The target is a DUF3562 domain-containing protein from Microbacteriaceae: MPPLSTDAAVGKIVDRLVLRFPSTQRDHIASTVAEEYAALSGSRITTYIPNLVEHGARSRLQHEVHPLRPDLRPLAPAA

The starting binder is a nanobody, numbered sequentially along its chain: QVQLVESGGGLVQAGGSLRLSCAASGFISSILTMNWFRRAPGKEREFVAAIRWKSGRAFYTDSVQGRFTISRDHAKNTVSLQMNSLRPEDTAVYYCAAVTLSSSSLFSYWGQGTRVTVSA

Computed backbone of the complex, before any changes:
Amino acid sequence: MPPLSTDAAVGKIVDRLVLRFPSTQRDHIASTVAEEYAALSGSRITTYIPNLVEHGARSRLQHEVHPLRPDLRPLAPAA
Amino acid sequence: QVQLVESGGGLVQAGGSLRLSCAASGFISSILTMNWFRRAPGKEREFVAAIRWKSGRAFYTDSVQGRFTISRDHAKNTVSLQMNSLRPEDTAVYYCAAVTLSSSSLFSYWGQGTRVTVSA
Repeated sequence: MPPLSTDAAVGKIVDRLVLRFPSTQRDHIASTVAEEYAALSGSRITTYIPNLVEHGARSRLQHEVHPLRPDLRPLAPAA
Repeated sequence: QVQLVESGGGLVQAGGSLRLSCAASGFISSILTMNWFRRAPGKEREFVAAIRWKSGRAFYTDSVQGRFTISRDHAKNTVSLQMNSLRPEDTAVYYCAAVTLSSSSLFSYWGQGTRVTVSA
């Protein structure tokens, strides 16, 4: 089977994130993905670029949609 | 298609400043972000900064945060990189890049680069 191109795989990330964040404007989601993609596209290590882009973009979008969410820093070990 | 032309590179002493410019033409309405990358001799190209074309919100790599400022001018279809407090490790060829969205695909377009040399 032919591998998905980096551009095609990254484009599908936008579509998935639009479904996950229905109250977030598509342009904002797409721009967030574009920033993550650009940060990685000059790298010599290109395996899993789509996975890294999706993870980074999702994490950023999640924090923006839920601004009252507790700090994600690890709790103390007794917790 | 987007065409990009960088300018403003040169030789500058450490601690100095330099302003790079990038002119965009073609299907510029499809641009999501404009970006600066750099490649030092013998090294891989690395991300420096991005700006969202519509909102103007900027994003920077850690090593340039607080020293570099990316900006855009919709009237001239340009993006600029103001580089302050330059260090010898900022020496590189700097590339302008555009990321566009078309039919749910992201495309990257690159300029030819402008050389920045920071002397100790």

All structures and binding outcomes here are computed predictions, not measurements.

Would V99->F and F107->I, both in CDR3, strengthen the grip of the starting binder, which has no reliably modelled position on the target?

Result: Yes, predicted binding improves greatly. F99 lies against target A34, Y37 and A38, and I107 against target L4. The larger ring at 99 may anchor the binder on that helix, though neither swap is tested alone. This becomes the running best, on which steps build until an improvement replaces it.

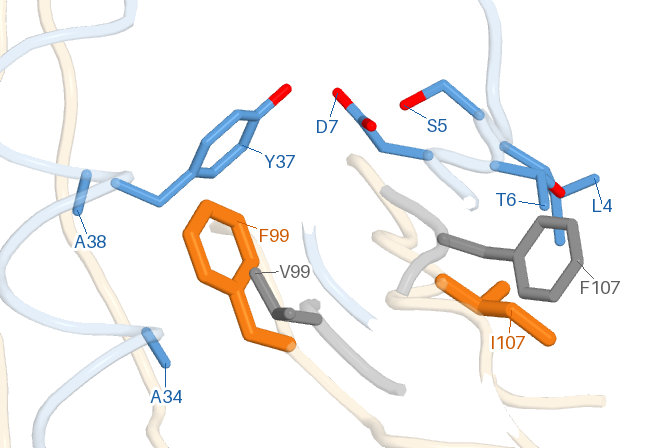
V99->F and F107->I near target L4, A34, Y37 and A38, with old side chains gray, new ones orange and target residues blue. Dashes in these pictures mark polar contacts in a single prediction; a bond that most other predictions lack is treated as absent in the text.

What would you expect from R52->E, L101->N and S104->H? In CDR2, R52 forms a salt bridge with target E35 and hydrogen bonds with H28 and T32. In CDR3, L101 contacts target V14, while S104 grazes target D15 and its neighbors.

Result: Probably much weaker binding, with no dependable pose predicted. Glutamate may repel target E35, and asparagine may spoil a hydrophobic contact.

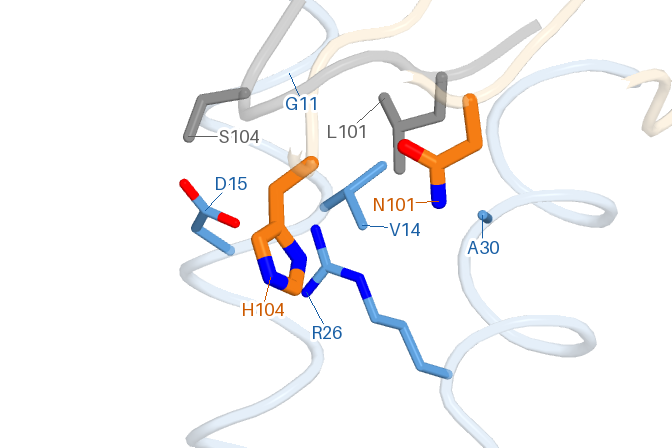
S104->H and L101->N, overlaid on the earlier pose near target G11, V14 and D15.

Should the combination F59->Y, L106->H and S108->D be avoided? CDR2's F59 rests on target E35. CDR3's L106 contacts target V10 and Y37 and hydrogen-bonds to D7, backbone to backbone, while S108 hydrogen-bonds to target S5.

Result: Yes, predicted binding drops sharply, and the binder's placement becomes uncertain. Histidine may suit the hydrophobic patch poorly, and aspartate may repel target D7.

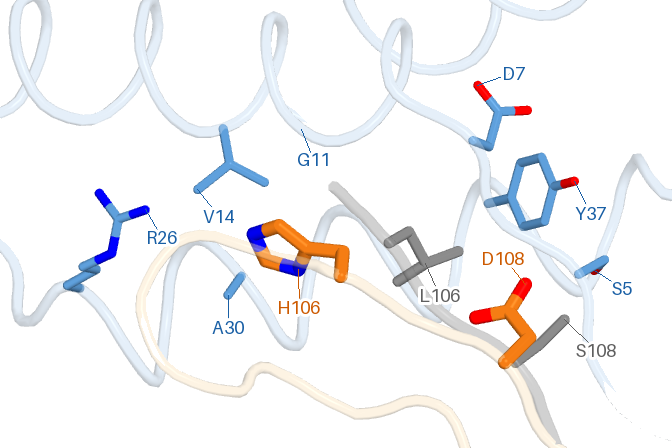
L106->H and S108->D, overlaid on the earlier pose near target S5, D7 and Y37.

Would L106->Q alone, replacing the leucine against target V10 and Y37, tighten the grip?

Result: No, the modelled grip is far weaker, and no convincing complex emerges. Glutamine retains the backbone groups, so the likely problem is a polar side chain in a greasy site.

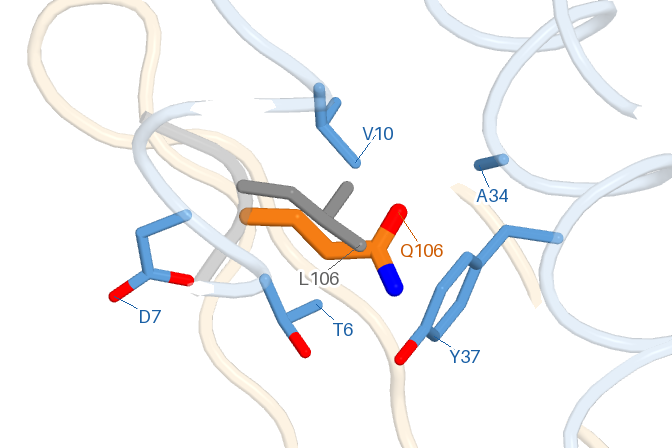
L106->Q beside target D7, V10 and Y37.

What might F99->V and S105->M do to binding? F99 covers target A34, Y37 and A38, while S105, also in CDR3, brushes target T6, D7, A8 and G11.

Result: They are predicted to weaken it greatly, leaving no reliable pose. Valine probably covers too little of the helix, consistent with the first step, although methionine could also crowd the target.

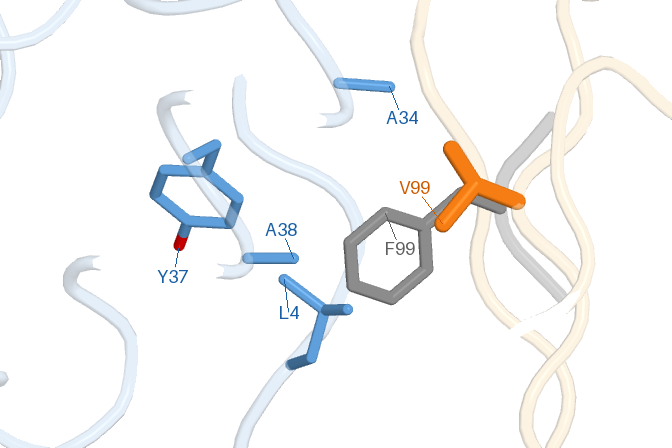
F99->V beside target A34, Y37 and A38.

Should the CDR2 swaps R52->L and R57->S be avoided? R52 bonds with target H28, T32 and E35, and both arginines sit near the target's positive R60.

Result: Yes, computed binding falls steeply, with no clear docking position. Losing R52's polar contacts probably outweighs any relief from charge repulsion.

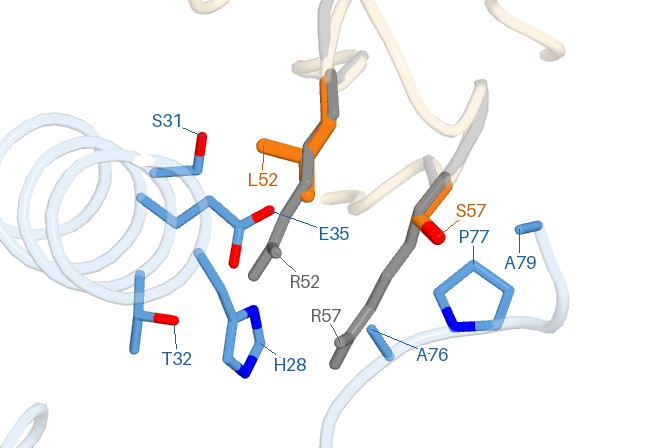
R52->L and R57->S, overlaid on the earlier pose near target H28, T32 and E35.

Would L32->Y and S103->W strengthen the hold? CDR1's L32 leans on target A30, and CDR3's S103 just reaches target R26.

Result: No, the predicted hold is much weaker and the pose uncertain. One or both large rings may not fit.

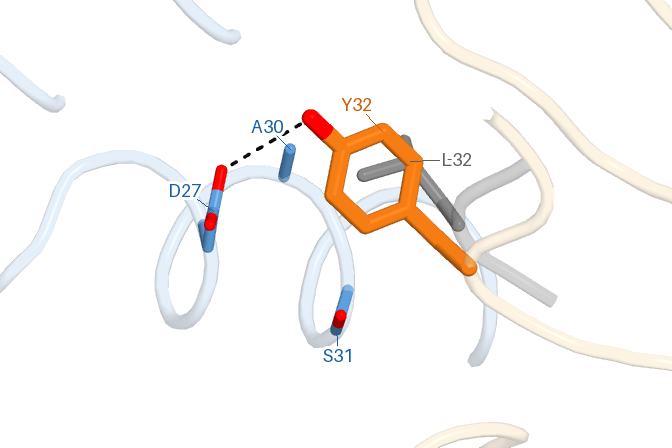
L32->Y beside target D27, A30 and S31.

What, if anything, would you expect from A58->P, at a CDR2 position without steady target contact?

Result: Stronger predicted binding, so P58 joins the running best. It makes no steady contact either, leaving the gain unexplained by contacts. Proline may stiffen the backbone in a useful shape.

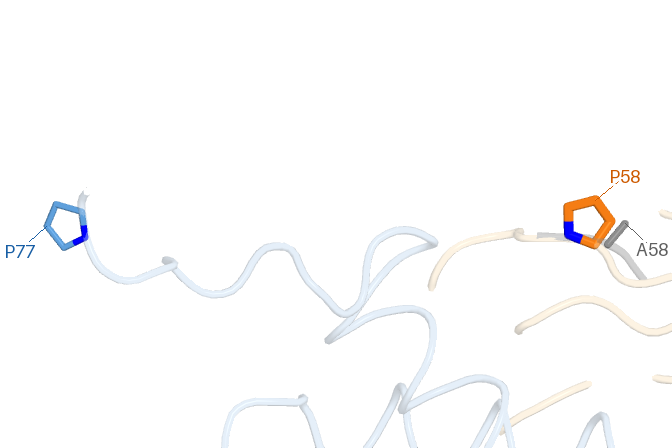
A58->P with target P77.

Is pairing L32->P with S105->G something to avoid? L32 sits against target A30, and S105 skims the target around D7.

Result: Yes, expected binding plunges, and no trustworthy pose remains. Proline could distort CDR1, while glycine could loosen CDR3.

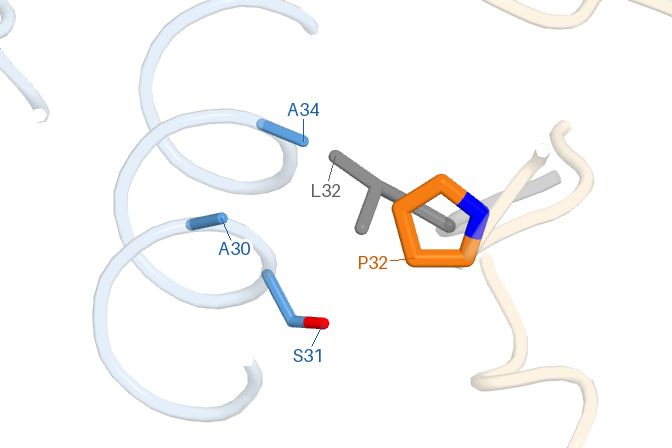
L32->P, overlaid on the earlier pose near target A30, S31 and A34.

Would F59->Y and L101->I improve the grip where the binder meets target E35 and V14, respectively?

Result: No, predicted binding stays roughly level, and neither is kept. Y59 still contacts target E35 and adds a hydrogen bond to E36, and binder W110 reaches target P3. However, I101 only grazes target V14 and A30, so gains and losses may cancel.

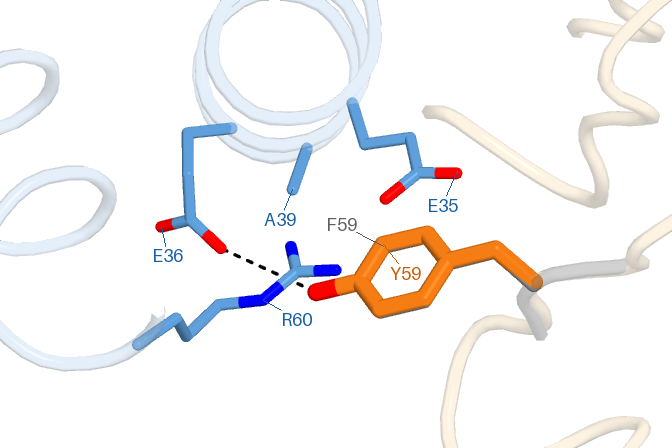
F59->Y beside target E35 and E36.

How would you expect S108->R to affect binding, given that S108 shares a backbone hydrogen bond with target S5?

Result: Hardly at all in the prediction, so the running best stands. R108 keeps that bond, adds hydrogen bonds to target S5 and Y37, and lies along Y37, while binder W110 meets target P3. The cost of immobilizing a flexible arginine may offset these additions.

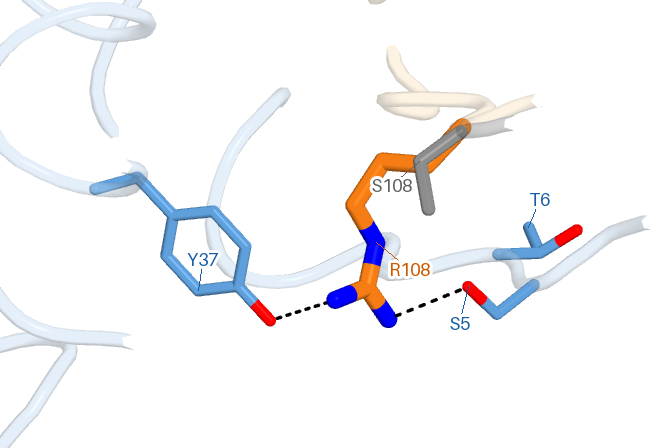
S108->R beside target S5, T6 and Y37.

Should F59->L with S108->F be avoided? F59 contacts target E35, and S108 holds the backbone of target S5.

Result: Yes, modelled binding drops. Both contacts survive, F108 presses against target S5 and Y37, and binder F99 gains contact with target A34. But binder L106 loses target Y37, suggesting that the new ring displaces it.

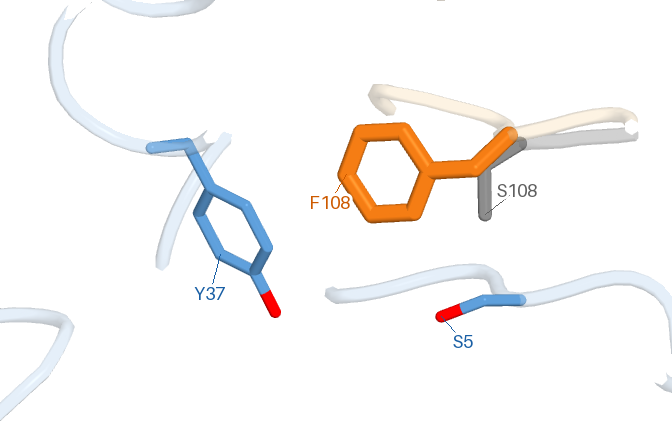
S108->F beside target S5 and Y37.

Would L101->F, I107->F and S108->R together strengthen the grip? L101 contacts target V14, I107 brushes target L4 to T6, and S108 bonds to target S5.

Result: Yes, predicted binding strengthens, and all three enter the running best. F101 spans target G11, V14 and A30, while F107 has no steady contact. R108 forms a salt bridge with target D7 and both rests on and hydrogen-bonds to Y37. Binder S104 gains a hydrogen bond to target D15 and F99 gains target A34, while binder L106 loses target D7 and V10, and Y109 loses target L4. Since S108->R alone is neutral, the gain probably needs one or both phenylalanines.

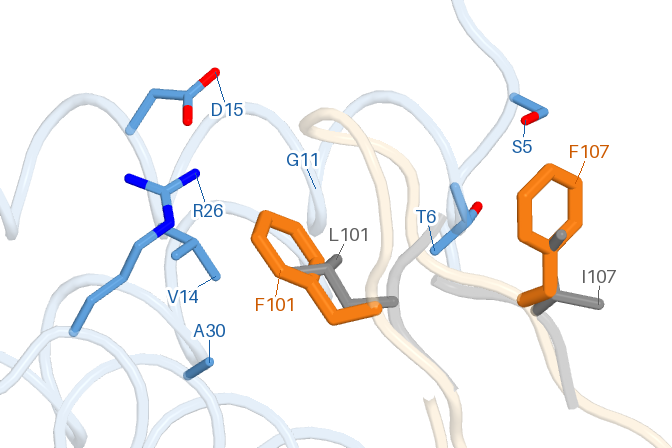
L101->F and I107->F near target S5, G11, V14 and A30.

What do you expect from N35->R and L106->D? CDR1's N35 lightly touches target A38, and L106 lies against target Y37.

Result: Much weaker predicted binding, without a settled pose. Aspartate likely shares glutamine's problem at 106, and arginine may overcrowd position 35.

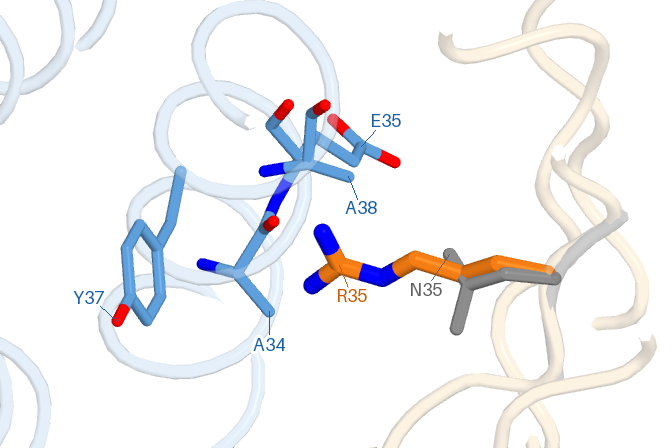
N35->R, overlaid on the earlier pose near target A34, Y37 and A38.

Should the trio T33->W, F59->Y and F101->W be avoided? CDR1's T33 skims target S31 and A34, F59 contacts target E35, and F101 covers target G11, V14 and A30.

Result: Yes, computed binding falls sharply, and the binder cannot be placed reliably. Y59 is tolerated in an earlier step, making tryptophan's bulk the likelier cause.

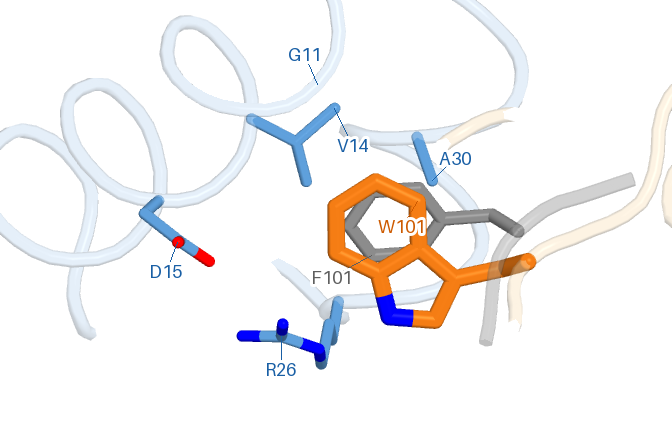
F101->W, overlaid on the earlier pose near target G11, V14 and A30.

Would I28->T, M34->V and R108->I tighten the hold? The two CDR1 residues lack steady target contacts, whereas R108 engages target D7 and Y37.

Result: No, the predicted hold weakens. I108 makes only a backbone hydrogen bond with target S5. Binder F101 and L106 gain target V10, but S104 loses its bond to target D15. The missing polar contacts may be responsible, though the CDR1 swaps could contribute.

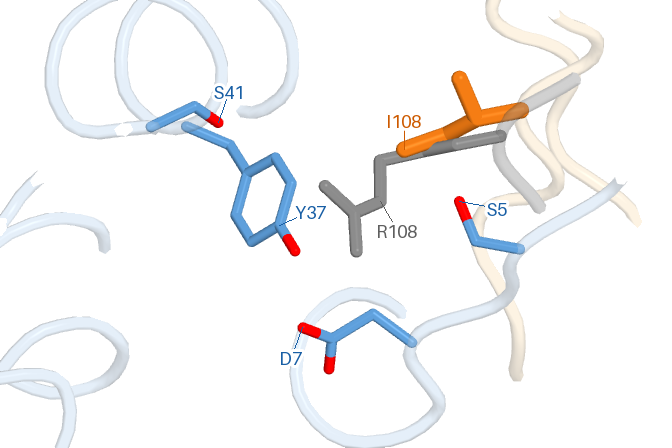
R108->I beside target S5, D7 and Y37.

What would R108->H alone do, replacing the arginine that engages target D7 and Y37?

Result: It is expected to weaken binding. H108 only grazes those residues, and binder F37, F99 and F101 lose target S41, A34 and A30, respectively. Shorter and mostly uncharged, histidine probably cannot replace the salt bridge.

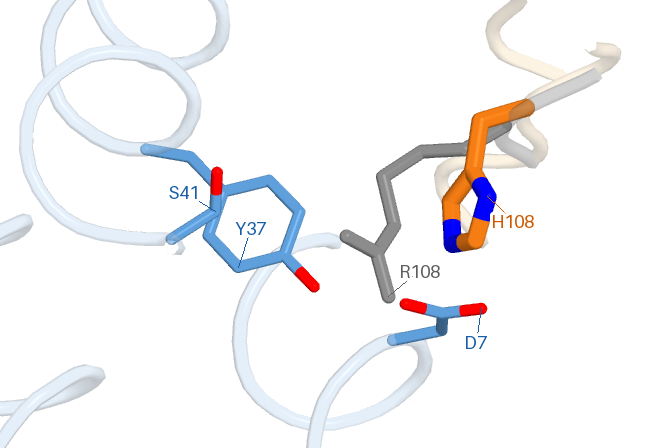
R108->H beside target D7, Y37 and S41.

The best design overall carries A58->P, V99->F, L101->F and S108->R, with position 107 back to phenylalanine: QVQLVESGGGLVQAGGSLRLSCAASGFISSILTMNWFRRAPGKEREFVAAIRWKSGRPFYTDSVQGRFTISRDHAKNTVSLQMNSLRPEDTAVYYCAAFTFSSSSLFRYWGQGTRVTVSA

It is predicted to bind far better than the start, with moderate confidence in its modelled interface.

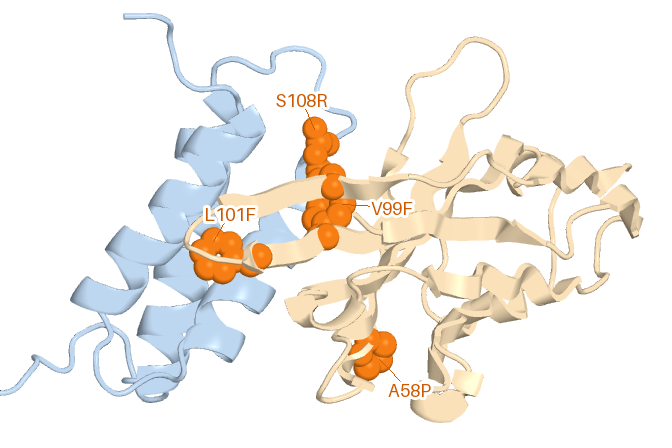
The final complex, with the target pale blue, the binder pale orange and side chains that differ from the start as orange spheres.

Against this target, the predictions favor a hydrophobic CDR3 core: F99 on target A34 and A38, F101 on target G11, V14 and A30, and L106 on target Y37. Binder L32 and F59, with framework F37 and F47, extend that packing. Around it they favor partners for the target's acidic residues: R52 for E35, K54 for D27, S104 for D15 and, in the final CDR3, R108 for D7. Proline at 58 appears to help indirectly.

The predictions disfavor polar or charged residues at 106 and, in the final loop, shorter replacements for R108. On the evidence of combined swaps only, they also disfavor replacing R52 or L32, shrinking F99, and placing tryptophan at 33, 101 or 103.